Scientist: How does a binder hold a small surface of helices and loops, where alanine and valine lie among acidic and basic side chains? The target is a DUF3253 domain-containing protein from an unclassified Salinisphaera, and the binder is a nanobody, numbered sequentially.

Target: MSRLEDADPIIAAIRRLTGSRGPDRTCCPSEVARRVAADDWRSAMSAVRAAAVTLACRGEIDICRGGLTLDPEAPLRGPIRLRRRGC

Starting binder: QVQLQESGGGLVQAGGSLRLSCAASGRIDEILIMGWYRQAPGKERELVATIMSGGRIKYADSVRGRFTIARDNAKNTVYLQMNSLNPEDTAVYYCNAMIYDRSTLTRESYWGQGTQVTVSS

This is the structural model for those sequences.
């Protein structure tokens, strides 16, 4: 085991959900939030969106709106969807 | 806890070239995005070029084909090669990095102090 830099639980949840959906289907941030925070999922929403930015910068996922891939370095206001990047 | 140090600015005549460097130092777990923004007098700061940890590069339309961004991960350093400079490129150029902190699970953006690029006609 390396350092105490184990995967962020939110990152792990995004990877699992987008992985199970594949590159052709999306999930919403609230699905991730509910997996990590259950009844307190709304308080986790900003952290989920931030973790999605991390994964998008790494090239693991796309952040989408209305079928368009969004730029992870731009402000992400409004509804978004998360999708595994195709190989 | 993270410092960005720009270098390479200066005065150059139109058609000339400059190479900017920005080195990040301090406690650095992962640099997610690193790049350059610029601000001319009386204008808002604008993106020039960025490079992500996954390798994606973005350029402003006004510099595409003339500027090239590159990143040396071993040195936590980003470079901007600026060719075919024109007076409209005159600005203060700021290095920017978004850094992931694994101990707090946060992302923070850091800025350099800026380096002046002046292109004379």
């Amino acid at each position: 085991m390396s350092r105490l830099e184990d995967a962020d639980p939110i990152i792990a949840a995004i990877r699992r959900l987008t992985g199970s959906r594949g590159p052709d289907r999306t999930c919403c941030p609230s699905e991730v939030a509910r997996r990590v925070a259950a009844d307190d999922w709304r308080s986790a929403m900003s952290a989920v969106r931030a973790a999605a930015v991390t994964l998008a910068c790494r090239g693991e996922i796309d952040i989408c709106r209305g079928g368009l891939t969004l730029d992870p370095e731009a402000p992400l206001r409004g509804p978004i969807r998360l999708r595994r990047r195709g190989c | 806890q993270v410092q960005l140090q720009e270098s390479g600015g200066g005065l150059v005549q139109a058609g000339g070239s400059l190479r900017l460097s920005c080195a990040a130092s301090g406690r650095i777990d992962e640099i997610l995005i690193m790049g350059w923004y610029r601000q001319a007098p009386g204008k808002e700061r604008e993106l020039v070029a960025t490079i992500m940890s996954g390798g994606r590069i973005k350029y402003a339309d006004s510099v595409r084909g003339r500027f090239t961004i590159a990143r040396d991960n071993a040195k936590n350093t980003v470079y901007l090669q600026m060719n075919s400079l024109n007076p409209e490129d005159t600005a203060v150029y700021y290095c920017n990095a978004m850094i992931y902190d694994r101990s707090t699970l946060t992302r923070e953006s850091y800025w350099g102090q800026g380096t002046q690029v002046t292109v004379s006609s």

Colleague: It has to cover nonpolar surface while accommodating the charges nearby. All structures and binding outcomes here are predicted from modelled complexes, not measured. Each variant is compared with the parent sequence, the best design so far.

Scientist: In CDR1, the binder's Glu30 forms a salt bridge with target Arg58. Could Glu30Asp cost the binder some grip?

Colleague: Yes, the predicted grip loosens, so the parent stays. Asp30 keeps the bridge, and CDR3 gains hydrogen bonds while losing a packing contact. The shorter acid may reach less comfortably, but the contacts don't settle it.

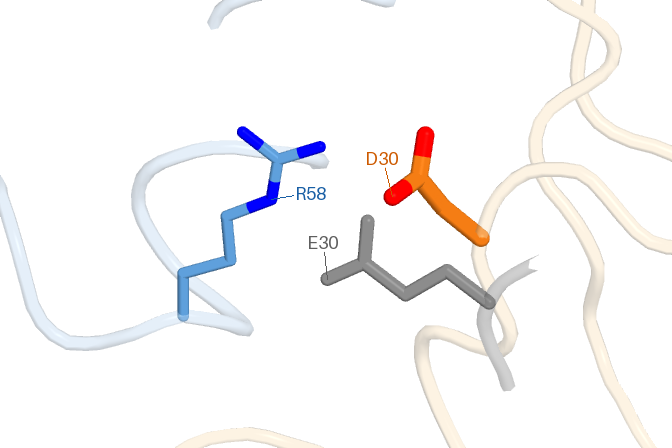
Glu30Asp near target Arg58, with the old side chain gray, the new one orange and target residues blue. In every panel, a dashed line is a polar contact in that particular model; the description keeps to bonds found in a majority of the models.

Scientist: Tighter or looser after Glu30Ser, at that same partner of Arg58?

Colleague: Far looser in the prediction, and no reliable binding arrangement emerges. Serine cannot form a salt bridge. With the aspartate result, this suggests that both charge and reach matter.

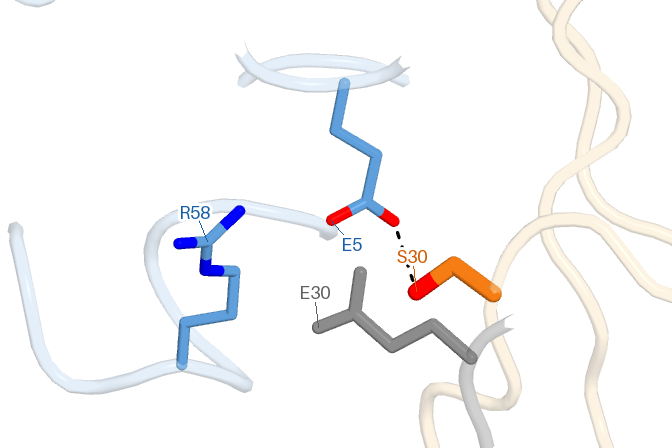
Glu30Ser with target Glu5 and Arg58.

Scientist: Met52 in CDR2 rests against target Cys57, Pro72 and Glu73, and Leu105 in CDR3 against target Asp8. Is Met52Asp/Leu105Asn a worse binder than the parent?

Colleague: Yes, it is predicted to bind far worse, with no dependable placement. Two hydrophobic side chains become polar, and Asp52 would bring negative charge near Glu73. Either mutation could be responsible.

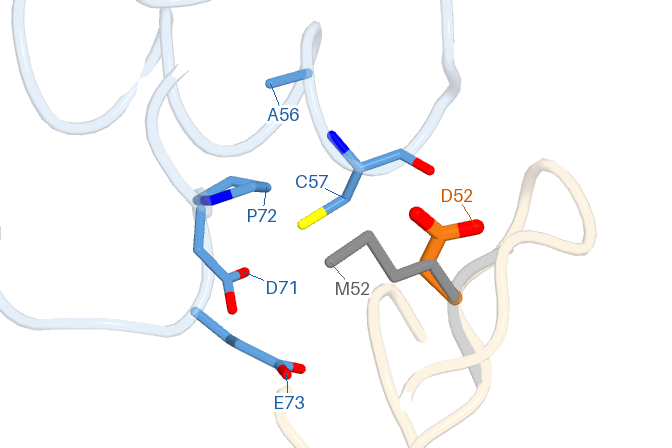
Met52Asp, laid onto the parent's pose, near target Cys57, Pro72 and Glu73.

Scientist: Could Glu30Asp/Ile33Pro weaken the hold? Besides the Arg58 bridge, it involves CDR1's Ile33, which lies against target Cys57 and Glu73.

Colleague: Yes, the predicted hold weakens greatly, and the docking becomes uncertain. Asp30 alone cost less, so proline probably adds harm by removing isoleucine's packing or constraining the backbone.

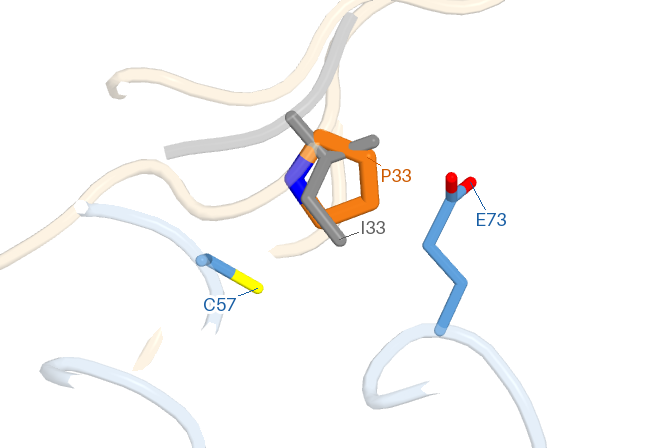
Ile33Pro with target Cys57 and Glu73.

Scientist: Arg56 in CDR2 only grazes target Asp71 and Pro72. Arg107 in CDR3 contacts target Ala50 and hydrogen-bonds to its backbone. Tighter or looser with Arg56His/Arg107Trp?

Colleague: Much looser, the prediction says, with no trustworthy pose. Tryptophan may be too bulky against that helix, but its effect can't be separated from the histidine's.

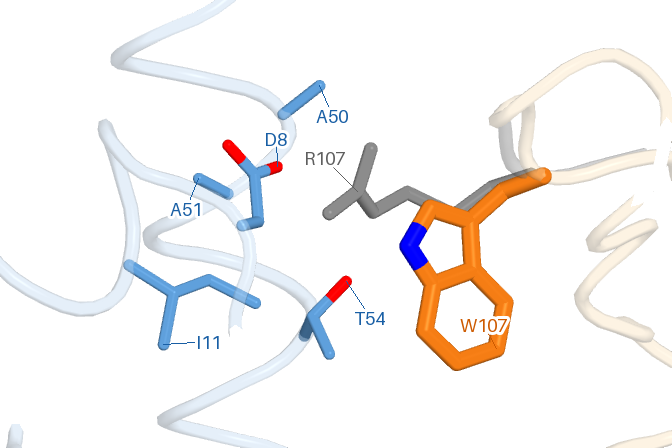
Arg107Trp, laid onto the parent's pose, near target Ala50, Ala51 and Thr54.

Scientist: Does Arg107Lys, at that same Ala50 contact, make a worse binder?

Colleague: No, it is predicted to bind better and becomes the parent sequence. The pose shifts, and Lys107 gives up the hydrogen bond but lies along target Ala50 and Val53. The binder's Tyr100 now meets Ala50 and hydrogen-bonds to Asp8, while Leu105 moves from Asp8 to Ala47. The slimmer side chain may let CDR3 settle against the nonpolar helix face.

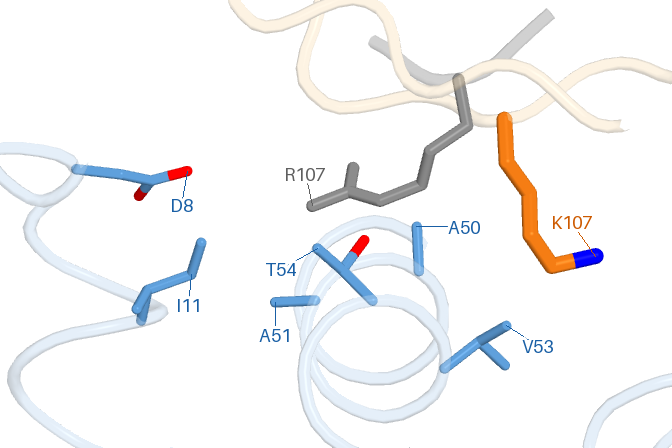
Arg107Lys near target Ala50, Val53 and Thr54.

Scientist: Ser53 in CDR2 hydrogen-bonds to the backbone of target Cys57. Could Ser53Pro loosen the grip?

Colleague: Yes, the predicted grip loosens sharply, and no convincing complex forms in the model. Proline has neither a hydroxyl nor a backbone NH to donate, and it may also distort the loop.

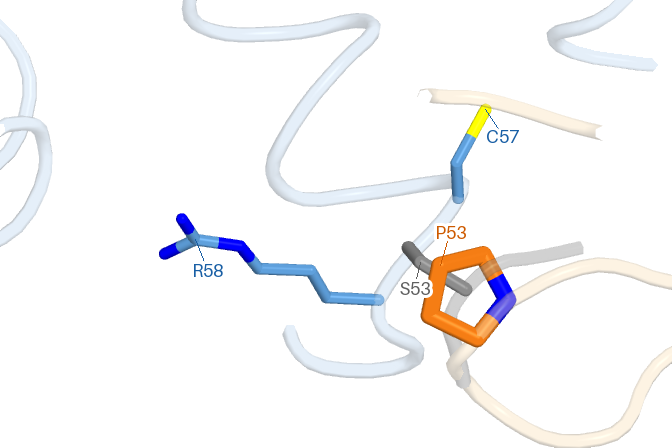
Ser53Pro with target Cys57 and Arg58.

Scientist: Arg56Asp/Met98Lys changes two marginal contacts: Arg56 by target Asp71 and Pro72, and CDR3's Met98 by target Val53, Pro72 and Glu73. Tighter or looser?

Colleague: Looser, as computed, so the parent stands. Asp56 makes a salt bridge with target Arg85, but Lys98 only brushes Glu73, and Lys107 loses contact with Ala50 and Val53. That lost packing may outweigh the new bridge.

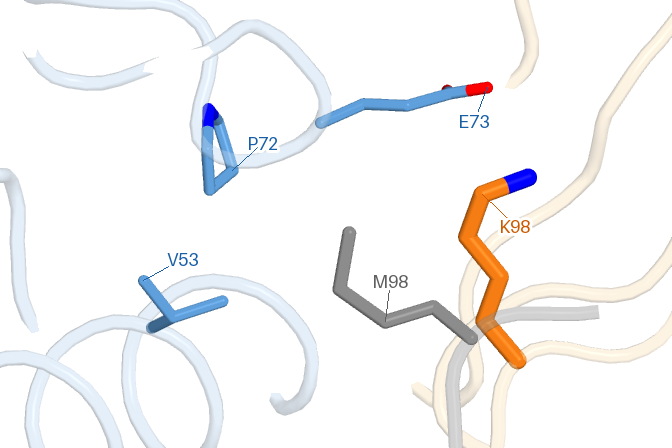
Met98Lys with target Val53, Pro72 and Glu73.

Scientist: Is Met98Lys/Lys107Phe worse than the parent, where Met98 makes those faint contacts and Lys107 covers Ala50 and Val53?

Colleague: No, predicted binding improves, and both mutations carry forward. In a shifted pose, Phe107 sits against target Val53 and Glu73. Lys98 lies alongside Glu73 and forms a salt bridge with it, while the binder's Thr50 loses its hydrogen bond there. Tyr100 lets go of Asp8 and gains Val53, and the binder's Arg102 is relieved of a like-charge approach to Arg58. The pair plausibly combines nonpolar cover with a well-placed charge.

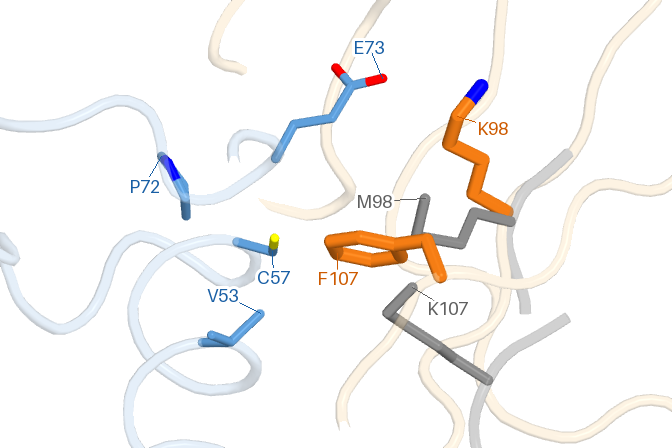
Lys107Phe and Met98Lys near target Val53 and Glu73, with the old binder laid onto the new pose.

Scientist: Ile33 touches Cys57 and Glu73, and CDR2's Lys58 forms salt bridges with target Asp71 and Glu73. Could Ile33Glu/Lys58His cost some grip?

Colleague: Yes, a great deal in the prediction, which finds no reliable pose. The pair adds an acid and removes a dependable positive charge beside an acidic target loop. Both seem unsuitable, though neither is isolated.

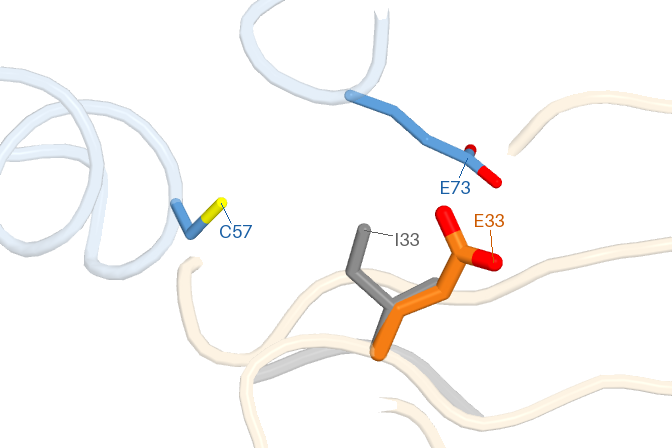
Ile33Glu, laid onto the parent's pose, with target Cys57 and Glu73.

Scientist: In this parent, Arg56 forms a salt bridge with target Asp62 but sits near the like charge of Arg85. Tighter or looser with Arg56Asp alone?

Colleague: Far looser by prediction, so Arg56 stays. Asp56 pairs with Arg85, but the pose shifts. Lys98 loses Glu73 and Tyr100 loses Ala50, although the binder's Thr50 and Met52 regain Glu73. In this setting, the new bridge seems to come at the expense of CDR3's fit.

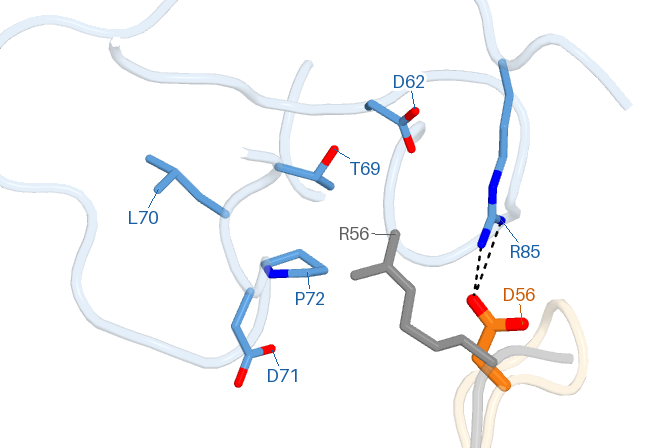
Arg56Asp near target Asp62, Asp71 and Arg85.

Scientist: Ile57 in CDR2 has no lasting contact with the target. Does Ile57Thr bind worse?

Colleague: No, predicted binding is about the same, and the parent is kept. Thr57 also stays clear of the target, which probably explains the tolerance. Elsewhere, Glu30 picks up target Met1, and Arg102 loses a salt bridge with target Glu5.

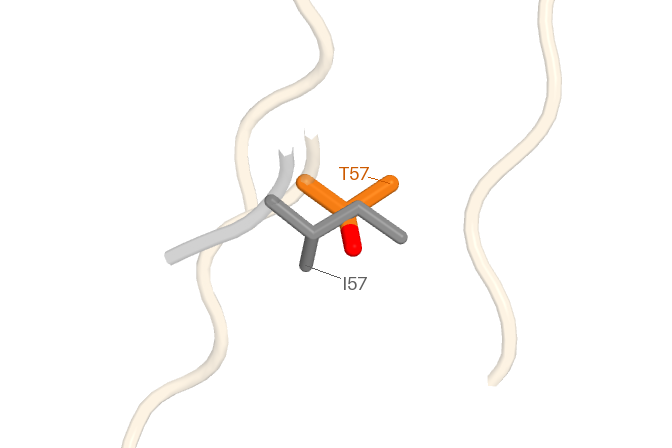
Ile57Thr, with no target residue close enough to be drawn.

Scientist: Gly54 in CDR2 makes a backbone-to-backbone hydrogen bond with target Cys57. Arg102 in CDR3 bridges to target Glu5 and Asp8 and touches Ala50. Could Gly54Tyr/Arg102Trp weaken the hold?

Colleague: Yes, the computed hold is far weaker. Tyr54 touches target Cys57, Arg58, Gly59 and Arg85, hydrogen-bonding to the last. Trp102 covers Ala50 and Ala51 and hydrogen-bonds to Thr54. These contacts apparently can't repay the lost backbone bond and salt bridges, though the blame can't be divided.

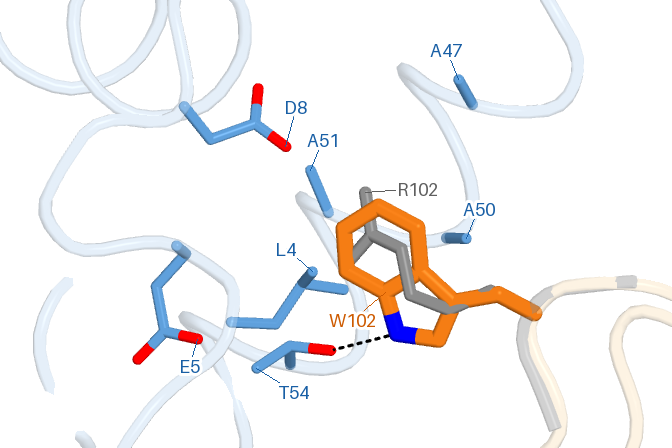
Arg102Trp near target Glu5, Asp8, Ala50 and Thr54.

Scientist: Tighter or looser after Phe107Lys, at the ring lying against Val53 and Glu73?

Colleague: Much looser in the model, so phenylalanine stays. The pose shifts, and Lys107 scarcely reaches Val53 and Pro72. Lys98 loses Glu73, and Tyr100 loses Val53. Lysine outdid arginine here when position 98 was methionine, but Lys98 seems to need the ring's support to pair with Glu73.

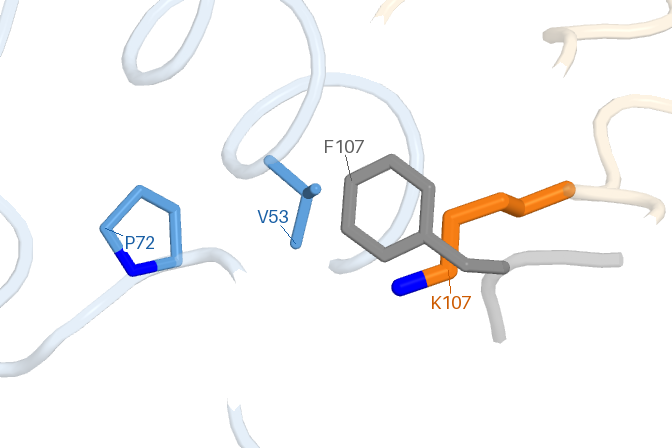
Phe107Lys near target Val53 and Pro72, with the old binder laid onto the new pose.

Scientist: Is Arg56Asp/Tyr100Leu worse than the parent? Arg56 sits between Asp62 and Arg85, and Tyr100 in CDR3 covers target Ala50 and Val53.

Colleague: No, it is predicted to bind better, and it becomes the parent. Asp56 bridges to Arg85, Leu100 keeps both helix contacts, and Leu105 gains target Arg49. This time Lys98 holds on to Glu73. Since Asp56 alone did badly, leucine makes the difference in this pair, perhaps because its smaller side chain lets both bridges coexist. Its effect without Asp56 is unknown.

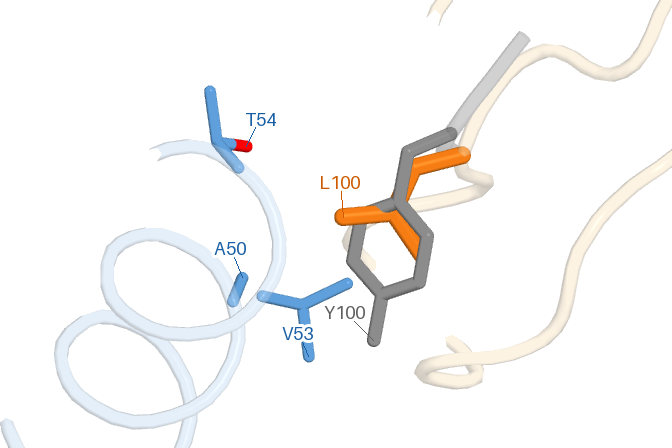
Tyr100Leu with target Ala50, Val53 and Thr54.

Scientist: Could Gly54Ala, at the backbone bond to target Cys57, cost any grip?

Colleague: Yes, the predicted grip loosens greatly, so glycine stays. Ala54 keeps the bond and adds contact with target Arg58, and Arg102 gains a bridge to Asp8, so the contacts don't explain the loss. The loop may need a backbone shape that glycine adopts most easily, which would also fit the variant with tyrosine.

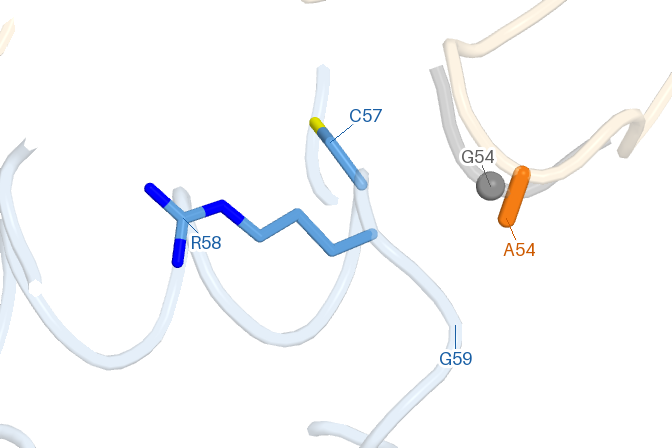
Gly54Ala with target Cys57, Arg58 and Gly59.

Scientist: Which design is best overall?

Colleague: The one carrying Arg56Asp/Met98Lys/Tyr100Leu/Arg107Phe relative to the start. It is predicted to bind far better than the starting nanobody, with a confidently modelled interface.

Final binder: QVQLQESGGGLVQAGGSLRLSCAASGRIDEILIMGWYRQAPGKERELVATIMSGGDIKYADSVRGRFTIARDNAKNTVYLQMNSLNPEDTAVYYCNAKILDRSTLTFESYWGQGTQVTVSS

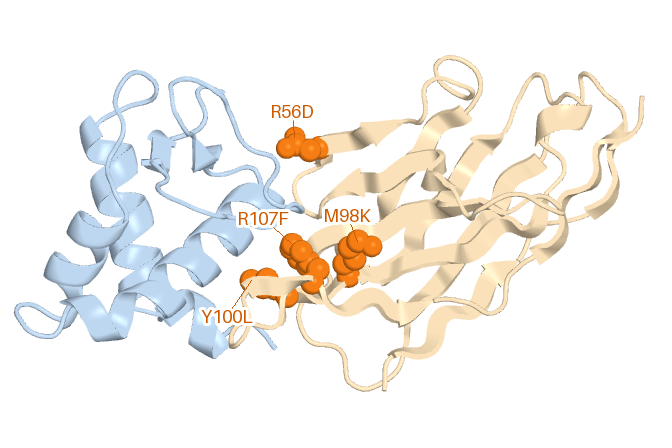
The final complex, with the target pale blue, the binder pale orange and the side chains that differ from the start as orange spheres.

Scientist: What does this target want from a binder?

Colleague: The predictions favor nonpolar cover in the middle. The binder's Leu100, Leu105 and Phe107 cover the helix around target Ala50 and Val53, while Leu32, Ile33 and Met52 surround target Cys57. Ser53 and Gly54 hydrogen-bond to that cysteine's backbone.

Around this, they favor matched charges: the binder's Glu30 for target Arg58, Lys58 for target Asp71 and Glu73, Lys98 for Glu73, and Arg102 for Glu5. Asp56 suits target Arg85, but features in an improvement only alongside Leu100, and Lys98 appears to depend on Phe107.

They disfavor shortening or neutralizing the binder's Glu30, enlarging Gly54, and proline at 33 or 53. Acids at 33 or 52 look risky too, though they appear only in double mutants. An extra salt bridge is not expected to help if CDR3 loses its fit against the helix.